# Editing a minibinder against an Alkalicoccobacillus SRPBCC domain-containing protein

The target was an SRPBCC domain-containing protein from Alkalicoccobacillus.

Target sequence: MEIPSIVQKTHINCSIDEVYKTLLSAQDWNQWFTDETTIDNHHITLVWTNWGKEKVTIKDGGRIINKIQNKHFSFEWSPGPELTTTVNFDLEEYNLGTDITVTETGYMEDHLHTLVYCAGGWGEALMLLKAYMEHGIKLRTSES

Starting minibinder: SFELYGDNRLFEDENGDLVISTSMELYDDDGDPLYIYYYVYDASDDKYYYYEIYIDGDKIEYEIF

In silico complex, binder last:
Amino acid sequence: MEIPSIVQKTHINCSIDEVYKTLLSAQDWNQWFTDETTIDNHHITLVWTNWGKEKVTIKDGGRIINKIQNKHFSFEWSPGPELTTTVNFDLEEYNLGTDITVTETGYMEDHLHTLVYCAGGWGEALMLLKAYMEHGIKLRTSES
Amino acid sequence: SFELYGDNRLFEDENGDLVISTSMELYDDDGDPLYIYYYVYDASDDKYYYYEIYIDGDKIEYEIF
Repeated sequence: MEIPSIVQKTHINCSIDEVYKTLLSAQDWNQWFTDETTIDNHHITLVWTNWGKEKVTIKDGGRIINKIQNKHFSFEWSPGPELTTTVNFDLEEYNLGTDITVTETGYMEDHLHTLVYCAGGWGEALMLLKAYMEHGIKLRTSES
Repeated sequence: SFELYGDNRLFEDENGDLVISTSMELYDDDGDPLYIYYYVYDASDDKYYYYEIYIDGDKIEYEIF
């Protein structure tokens, strides 16, 4: 049985240089998606503090797989217990803006519920990024 | 094979407030829905609306955050 990949897309009315810089900037990640972020040559770590009703810290990210200037940024992800996936950001210029696609691969048959939640999560993440880059607003959706 | 579909929107409401709408649908090989999720986030209200339909029944559950 074939497991679908997560694919989410949107258009951002910003130059591809600006979108790419935003994805590679730890400080920018904190303005739309995370509370704390580190990015070095080999790893990206994304941290949410005070998450949910129990106010726990959640971390994700992993090894950086590939970076291609203004085209691609990819890294390992851990959406569930003993599940490692690959998250890919792909950029393409369109109408003076940027088409951005996030793809996540590596899901298994017994994680379909997690797959659907994470697919929705990446769709929301792209809308958060769009709000940040186009309006300068952090629409942070942490559950409090 | 399973089929996964999504729709994501960012728009301004009547008051100029930003709203996020995200939906995801997963279907089995027969085209029957396994999971359907719909999220609406309104920054002015800091609220979510959530809908879920189960394989074992046609129940819709609402959850507000």

All structures and binding effects here were computational predictions, with no experimental measurements behind them.

## Round 1: L10N+M24L

The binder's L10, on strand 1, lay against the target's helical residues M127, K130 and A131. Its M24, on strand 2, covered target A119 and G120.

Replacing both was predicted to impair binding severely, and the variant found no reliable docking position. Putting a polar amide on a largely nonpolar patch was a plausible cause, although the branched leucine might also have fitted poorly. The starting design stayed the running best.

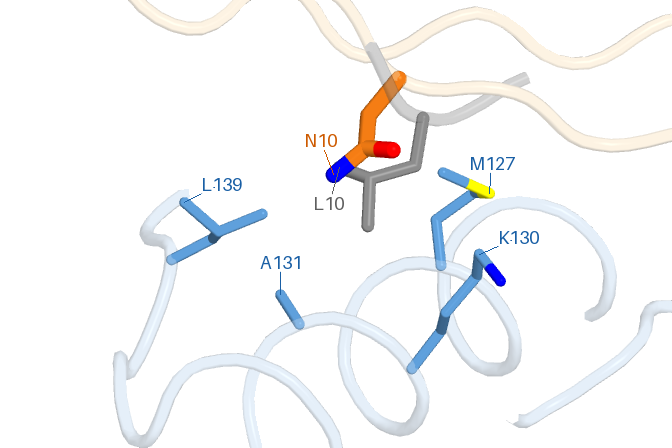
L10N beside target M127, K130, A131 and L139, with the old side chain gray, the new one orange and target residues blue. Each close-up shows one of several predicted models, with close polar atoms joined by dashes; only those that persist from model to model count as bonds in the text.

## Round 2: Y35T+E52V

On binder strand 3, Y35 rested on target H113 and V116, while E52 on strand 4 only grazed target Y117.

This variant was far less likely to bind, by the model, and its placement was uncertain. Threonine probably could not cover the helix as the aromatic ring had, but E52V could have contributed too. Neither edit was kept.

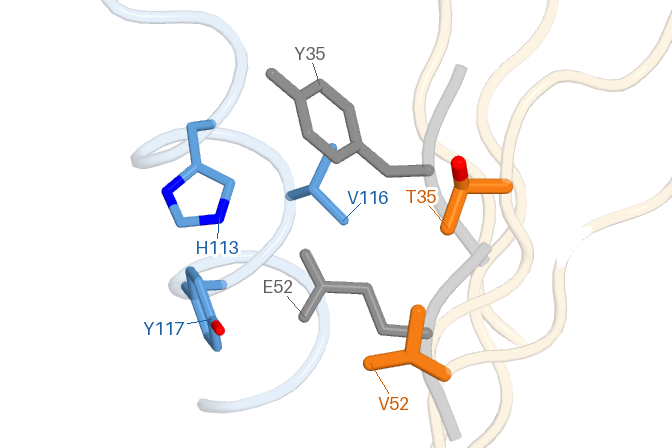
Y35T+E52V laid onto the earlier design's pose, with target H113, V116 and Y117.

## Round 3: F2Y+N8H

The binder's loop residue F2 nestled among target M1, I3, P4 and L112. Its N8, on strand 1, hydrogen-bonded to target Q8 and touched G123 and M127.

The pair outperformed the running best in silico and was carried forward. Y2 retained the ring's contacts and added a hydrogen bond to target E109. H8 kept the Q8 bond and also reached G120, which binder T22 stopped touching, while binder Y48 picked up target E124. Both edits seemed to extend an interaction without giving up the original chemistry, so either could have supplied the gain.

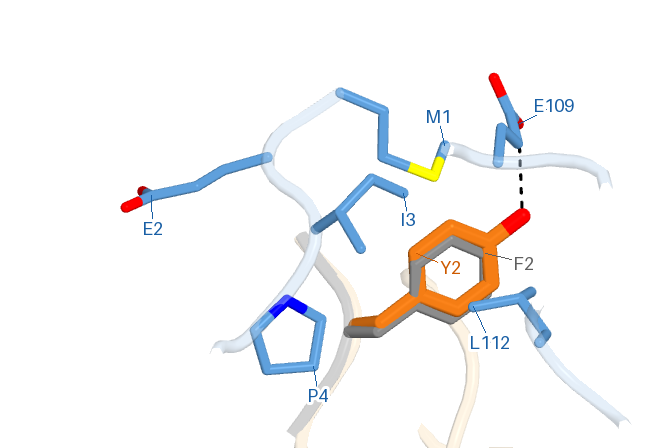
F2Y with target M1, I3, P4, E109 and L112.

## Round 4: H8S+L10E

Binder H8 bonded to target Q8 and lay over G120, G123 and M127. Nearby, binder L10 touched target K130 and A131.

Together the edits were predicted to be highly damaging and were dropped. No dependable complex emerged. Serine likely covered too little of the helix, and glutamate may have been costly to bury, even with a target lysine close by.

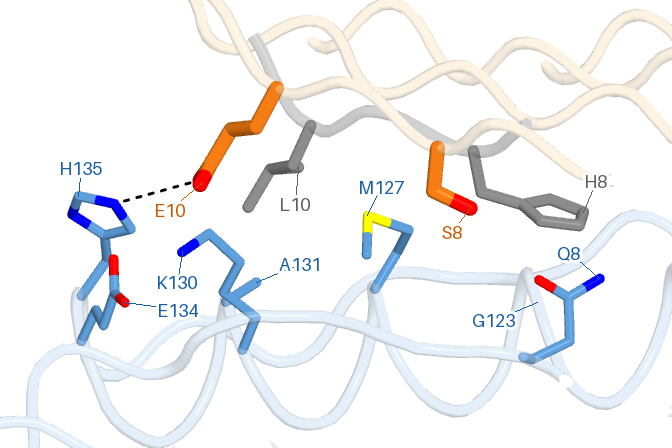
H8S+L10E with target Q8, G123, M127, K130 and A131.

## Round 5: M24V

This edit shortened the binder's strand 2 methionine, which sat over target A119 and G120.

It was predicted to improve binding and entered the running best. V24 touched target V116 and A119, and binder L4 gained contacts with target I6 and A119. With no second edit, the benefit belonged to valine. Its compact, strand-favoring side chain probably let the sheet settle against a stretch of helix made of very small residues.

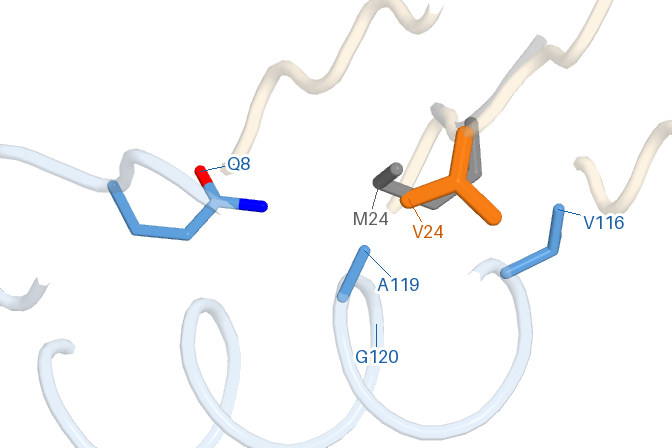
M24V with target Q8, V116, A119 and G120.

## Round 6: T22V+D46N

Binder T22, on strand 2, touched target G120. On strand 4, binder D46 hydrogen-bonded to target T141 but sat near the likewise negative E143.

The model made this variant more likely to bind, and both edits were retained. V22 contacted target G120 and E124, N46 touched S144, and binder Y37 gained contact with target Y117. Each edit roughly preserved shape while removing a possible liability: a hydroxyl against the helix in one case, charge repulsion in the other. Their contributions could not be separated.

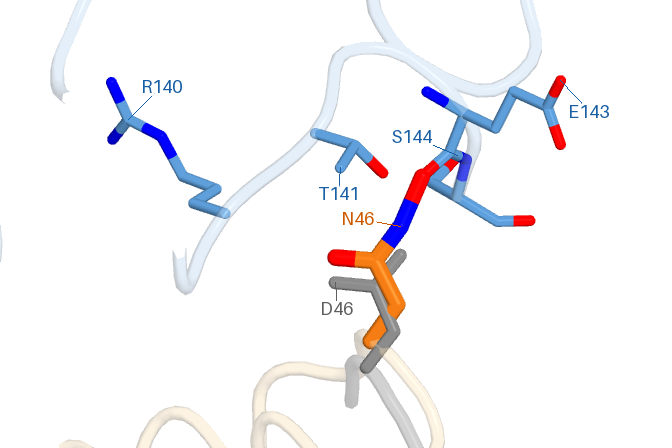
D46N with target R140, T141, E143 and S144.

## Round 7: L10I+Y39F

Binder L10 leaned on target M127 and A131. Binder Y39, on strand 3, lay against target E124 and hydrogen-bonded to both that residue and the G120 backbone.

The variant underperformed badly in silico and was discarded. I10 still touched M127 and A131, plus K130, whereas F39 stayed against E124 without the hydrogen bonds. Neighbors shifted too, with binder L18 trading target L139 for H135 and I137. The missing hydroxyl was the most visible explanation, though isoleucine's different branching could not be excluded.

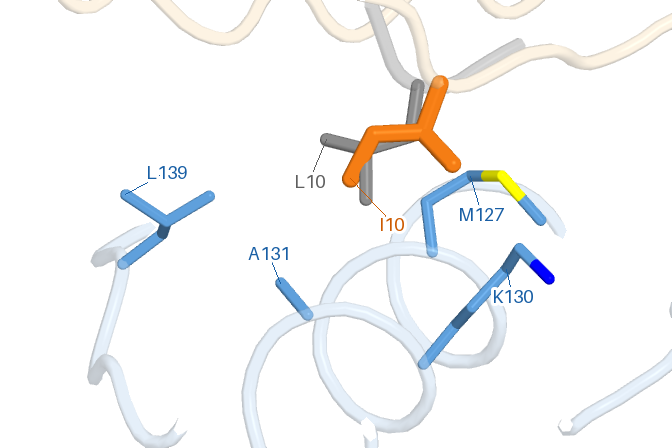
L10I with target M127, K130, A131 and L139.

## Round 8: D7V+Y41S

Binder D7, on strand 1, merely brushed target Q8. Binder Y41, on strand 3, rested on the target's loop residues L139 and R140 and bonded to the L139 backbone.

A steep drop in predicted binding left the running best unchanged. Neither new residue held a lasting contact, and hydrogen bonds from binder Y39 to target G120 and from binder Y48 to target E124 disappeared. Losing the ring at 41 likely removed support for the target loop, though D7V was not tested alone.

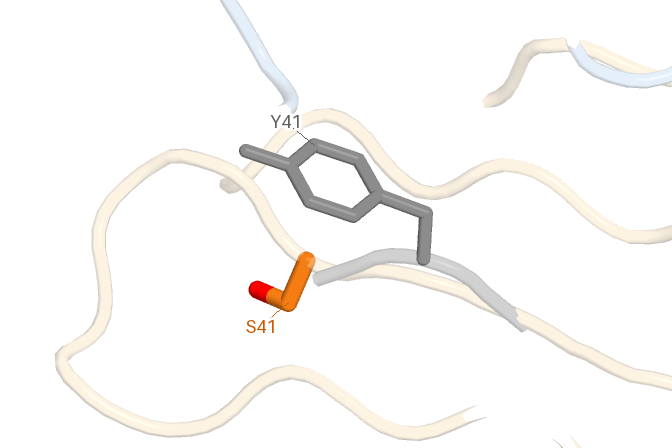
Y41S, with the old binder laid onto the new pose and no target residue close enough to be drawn.

## Round 9: Y2I+V24W

Binder Y2 contacted target M1, I3, P4 and L112 and bonded to E109, while binder V24 met target V116 and A119.

These edits were predicted to impair binding greatly and were not kept. The model could not place the variant with confidence. Tryptophan was probably too bulky for a site that suited valine, and isoleucine offered neither the ring nor the hydroxyl of Y2.

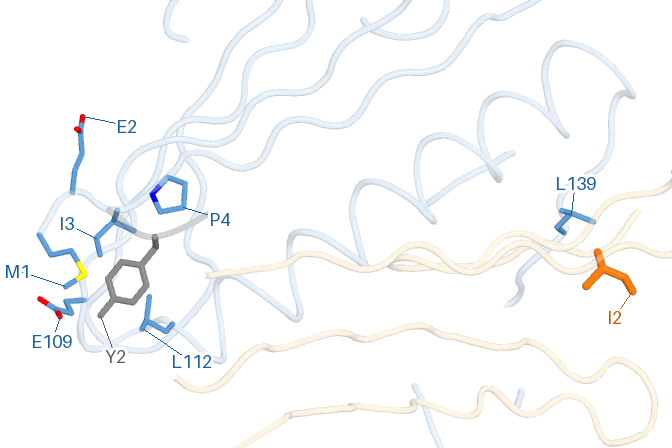
Y2I laid onto the earlier design's pose, with target M1, I3, P4, E109 and L112.

## Round 10: L4I+Y48H

On strand 1, binder L4 touched target P4, I6 and L115. On strand 4, binder Y48 lay against target E124 and hydrogen-bonded to both E124 and R140.

The result was less likely to bind, by the model, so it was set aside. I4 lost I6, and H48 kept a bond to R140 but no longer reached E124. Binder Y39 also lost its bond to target G120. Either reduced nonpolar contact or the broken link to E124 could have explained the decline.

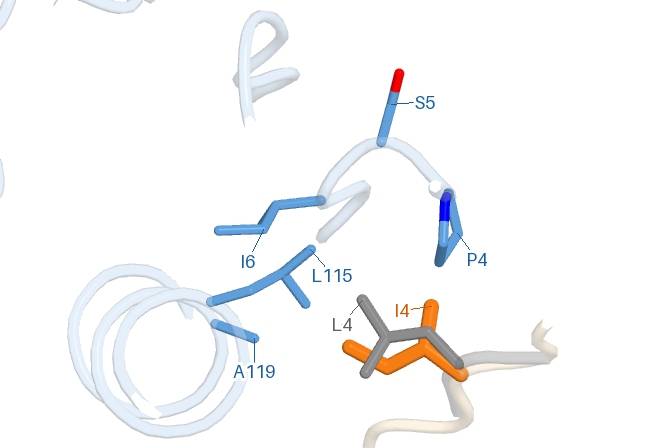
L4I with target P4, I6, L115 and A119.

## Round 11: Y41F+Y62D

Binder Y41 covered target L139 and R140, with a hydrogen bond to the L139 backbone. Binder Y62 sat in a loop with no persistent target contact.

The combination was predicted to be advantageous and became the running best. F41 kept the packing without the bond, suggesting that the ring mattered more than the hydroxyl, and D62 stayed off the target. Binder Y37 gained a hydrogen bond to target H113, which binder I55 now touched too, while binder Y39 lost its G120 bond and its packing on E124. These mixed changes did not show which edit helped.

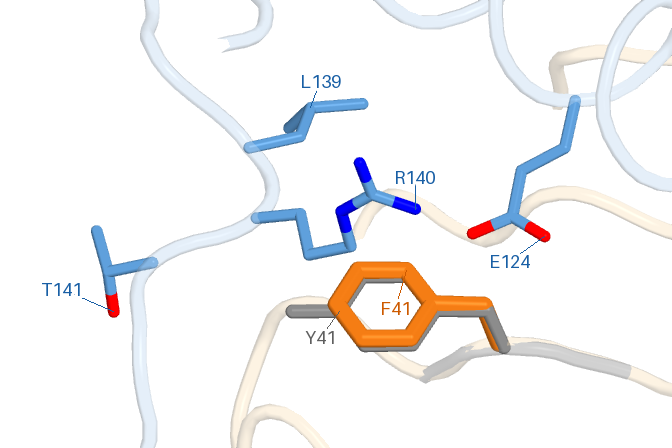
Y41F with target E124, L139, R140 and T141.

## Round 12: Y48F+I60V

Binder Y48 linked target E124 and R140 through hydrogen bonds, whereas the binder's loop residue I60 made no regular contact.

This pair underperformed in silico and was dropped. F48 only leaned on R140, and V60 remained away from the target. Bonds from binder Y37 to target H113 and from binder N46 to the target's T141 backbone also vanished. Removal of the hydroxyl at 48 seemed the likelier cause.

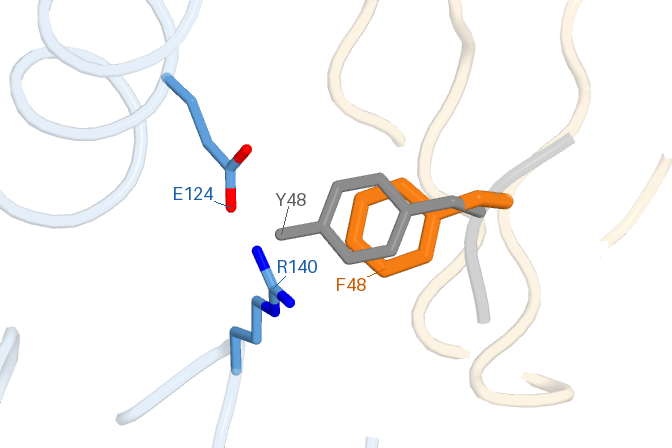
Y48F with target E124 and R140.

## Round 13: G6M+D29S

Binder G6, on strand 1, scarcely reached target Q8, and the binder's loop residue D29 touched target M1.

Binding was predicted to suffer, so neither edit was carried forward. M6 made new contacts with target I6, V7, Q8 and A119, while S29 barely met M1. However, binder L10 lost target K130 and A131, and binder Y37 lost its H113 bond. The added bulk may have nudged the sheet away from established contacts, although D29S could have shared the blame.

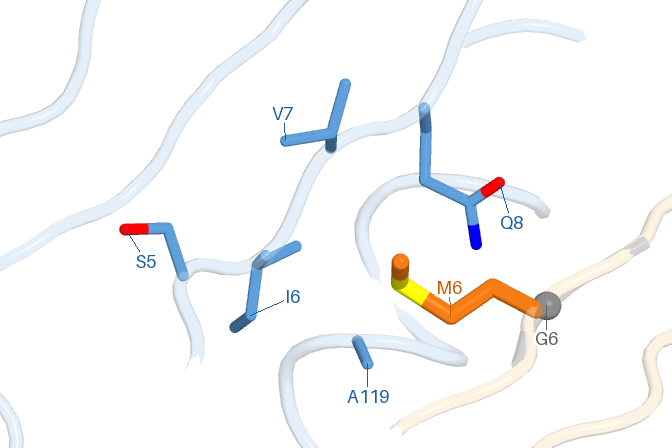
G6M with target I6, V7, Q8 and A119.

## Round 14: Y39L+I64Y

Binder Y39 hydrogen-bonded to target E124. Binder I64, in a loop, had no consistent partner on the target.

By the model, this variant was much less likely to bind, and it was discarded. L39 hardly reached E124, Y64 found no stable contact, and binder Y37 and I55 both lost target H113. As in round 7, the loss accompanied removal of the hydroxyl at 39, pointing to the E124 bond without isolating it.

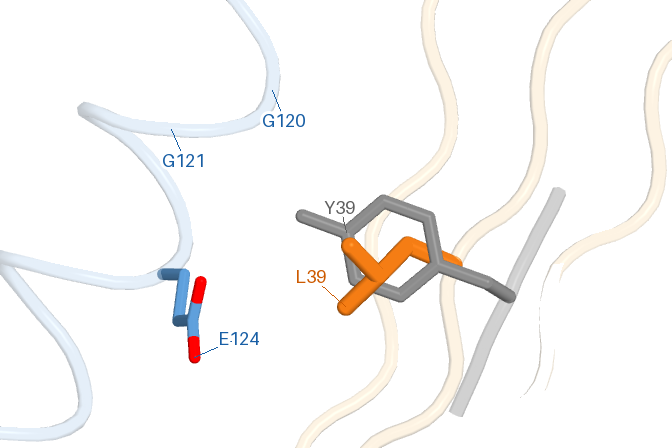
Y39L with target G120, G121 and E124.

## Round 15: Y48F

Here the only edit removed the hydroxyl from binder Y48, which bonded to target E124 and R140.

On its own it was predicted to be damaging and was not kept. F48 again merely rested on R140, and the binder's Y37 and N46 again lost their bonds to target H113 and T141. I60V had therefore not been needed for the decline in round 12. The hydroxyl likely helped hold the wider interface in position.

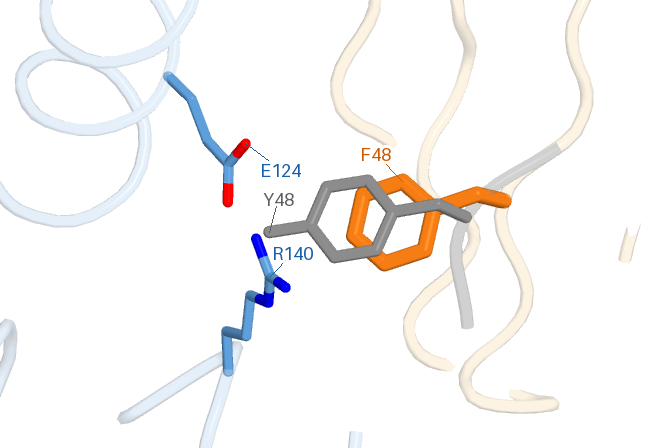
Y48F alone, with target E124 and R140.

## Round 16: L10H+N46Y

Binder L10 sat against target M127, K130 and A131, and binder N46 bonded to the backbone of target T141.

The variant fell far below the running best in silico and was dropped. It had no trustworthy bound arrangement. Histidine may have been too polar for the helix patch, or tyrosine too large beside the target loop.

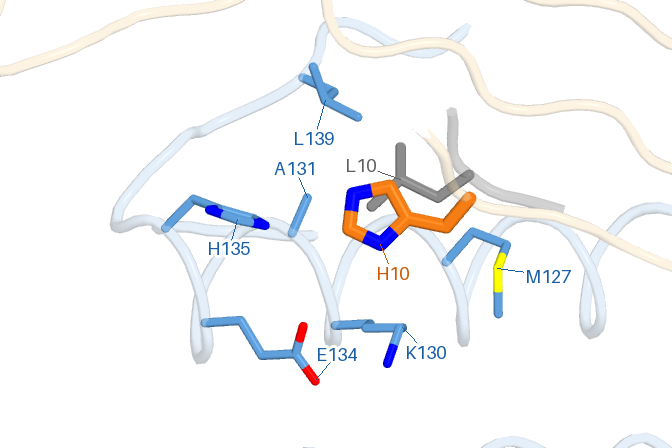
L10H with target M127, K130, A131 and L139.

## Round 17: Y35H+Y48D

Binder Y35 covered target L112, H113 and V116, while binder Y48 bridged target E124 and R140.

These edits were predicted to impair binding and were not retained. H35 bonded to H113 and touched V116 and Y117, but left L112, and binder Y37 lost H113. D48 formed a salt bridge with R140 while abandoning E124. The new polar interactions apparently did not repay what the tyrosines had provided.

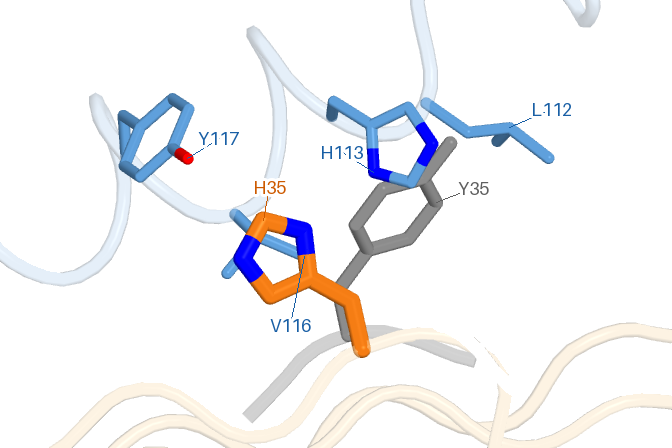
Y35H with target L112, H113, V116 and Y117.

## The final design and the target's preferences

The overall best came from round 11 and carried F2Y+N8H+T22V+M24V+Y41F+D46N+Y62D. It far outperformed the starting design in silico, with a confidently predicted interface.

Final minibinder: SYELYGDHRLFEDENGDLVISVSVELYDDDGDPLYIYYYVFDASDNKYYYYEIYIDGDKIEDEIF

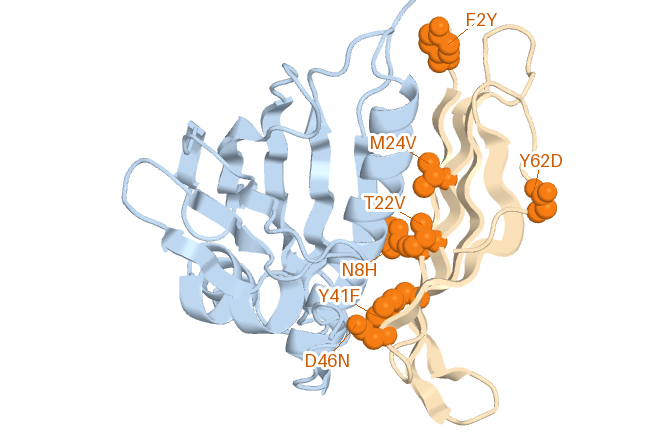
The whole final complex, with the target pale blue, the binder pale orange and side chains that differ from the start as orange spheres.

The predictions favored a binder sheet with a compact nonpolar center against the target helix. Binder V22 and V24 suited the surface around target V116, A119 and G120, flanked by binder L4, I20 and L26. Leucine remained the choice at binder position 10, over target M127, K130 and A131, although its replacements were always paired with other edits.

Around that center, the model favored rings: binder Y2 at the target's N-terminus and E109, H8 at target Q8, Y35 and Y37 near target H113, and F41 on target L139 and R140. Tyrosine was preferred at binder 39 and 48 for hydrogen bonding to target E124, with Y48 also engaging R140. Neutral binder N46 suited the loop near target T141 and E143.

The predictions argued against bulk at binder 6 or 24, polar residues at 10, small side chains at 35 or 41, and negative charge beside target E143. Only the valine at 24 and the hydroxyl at 48 were tested in isolation, making them the best-supported computed preferences.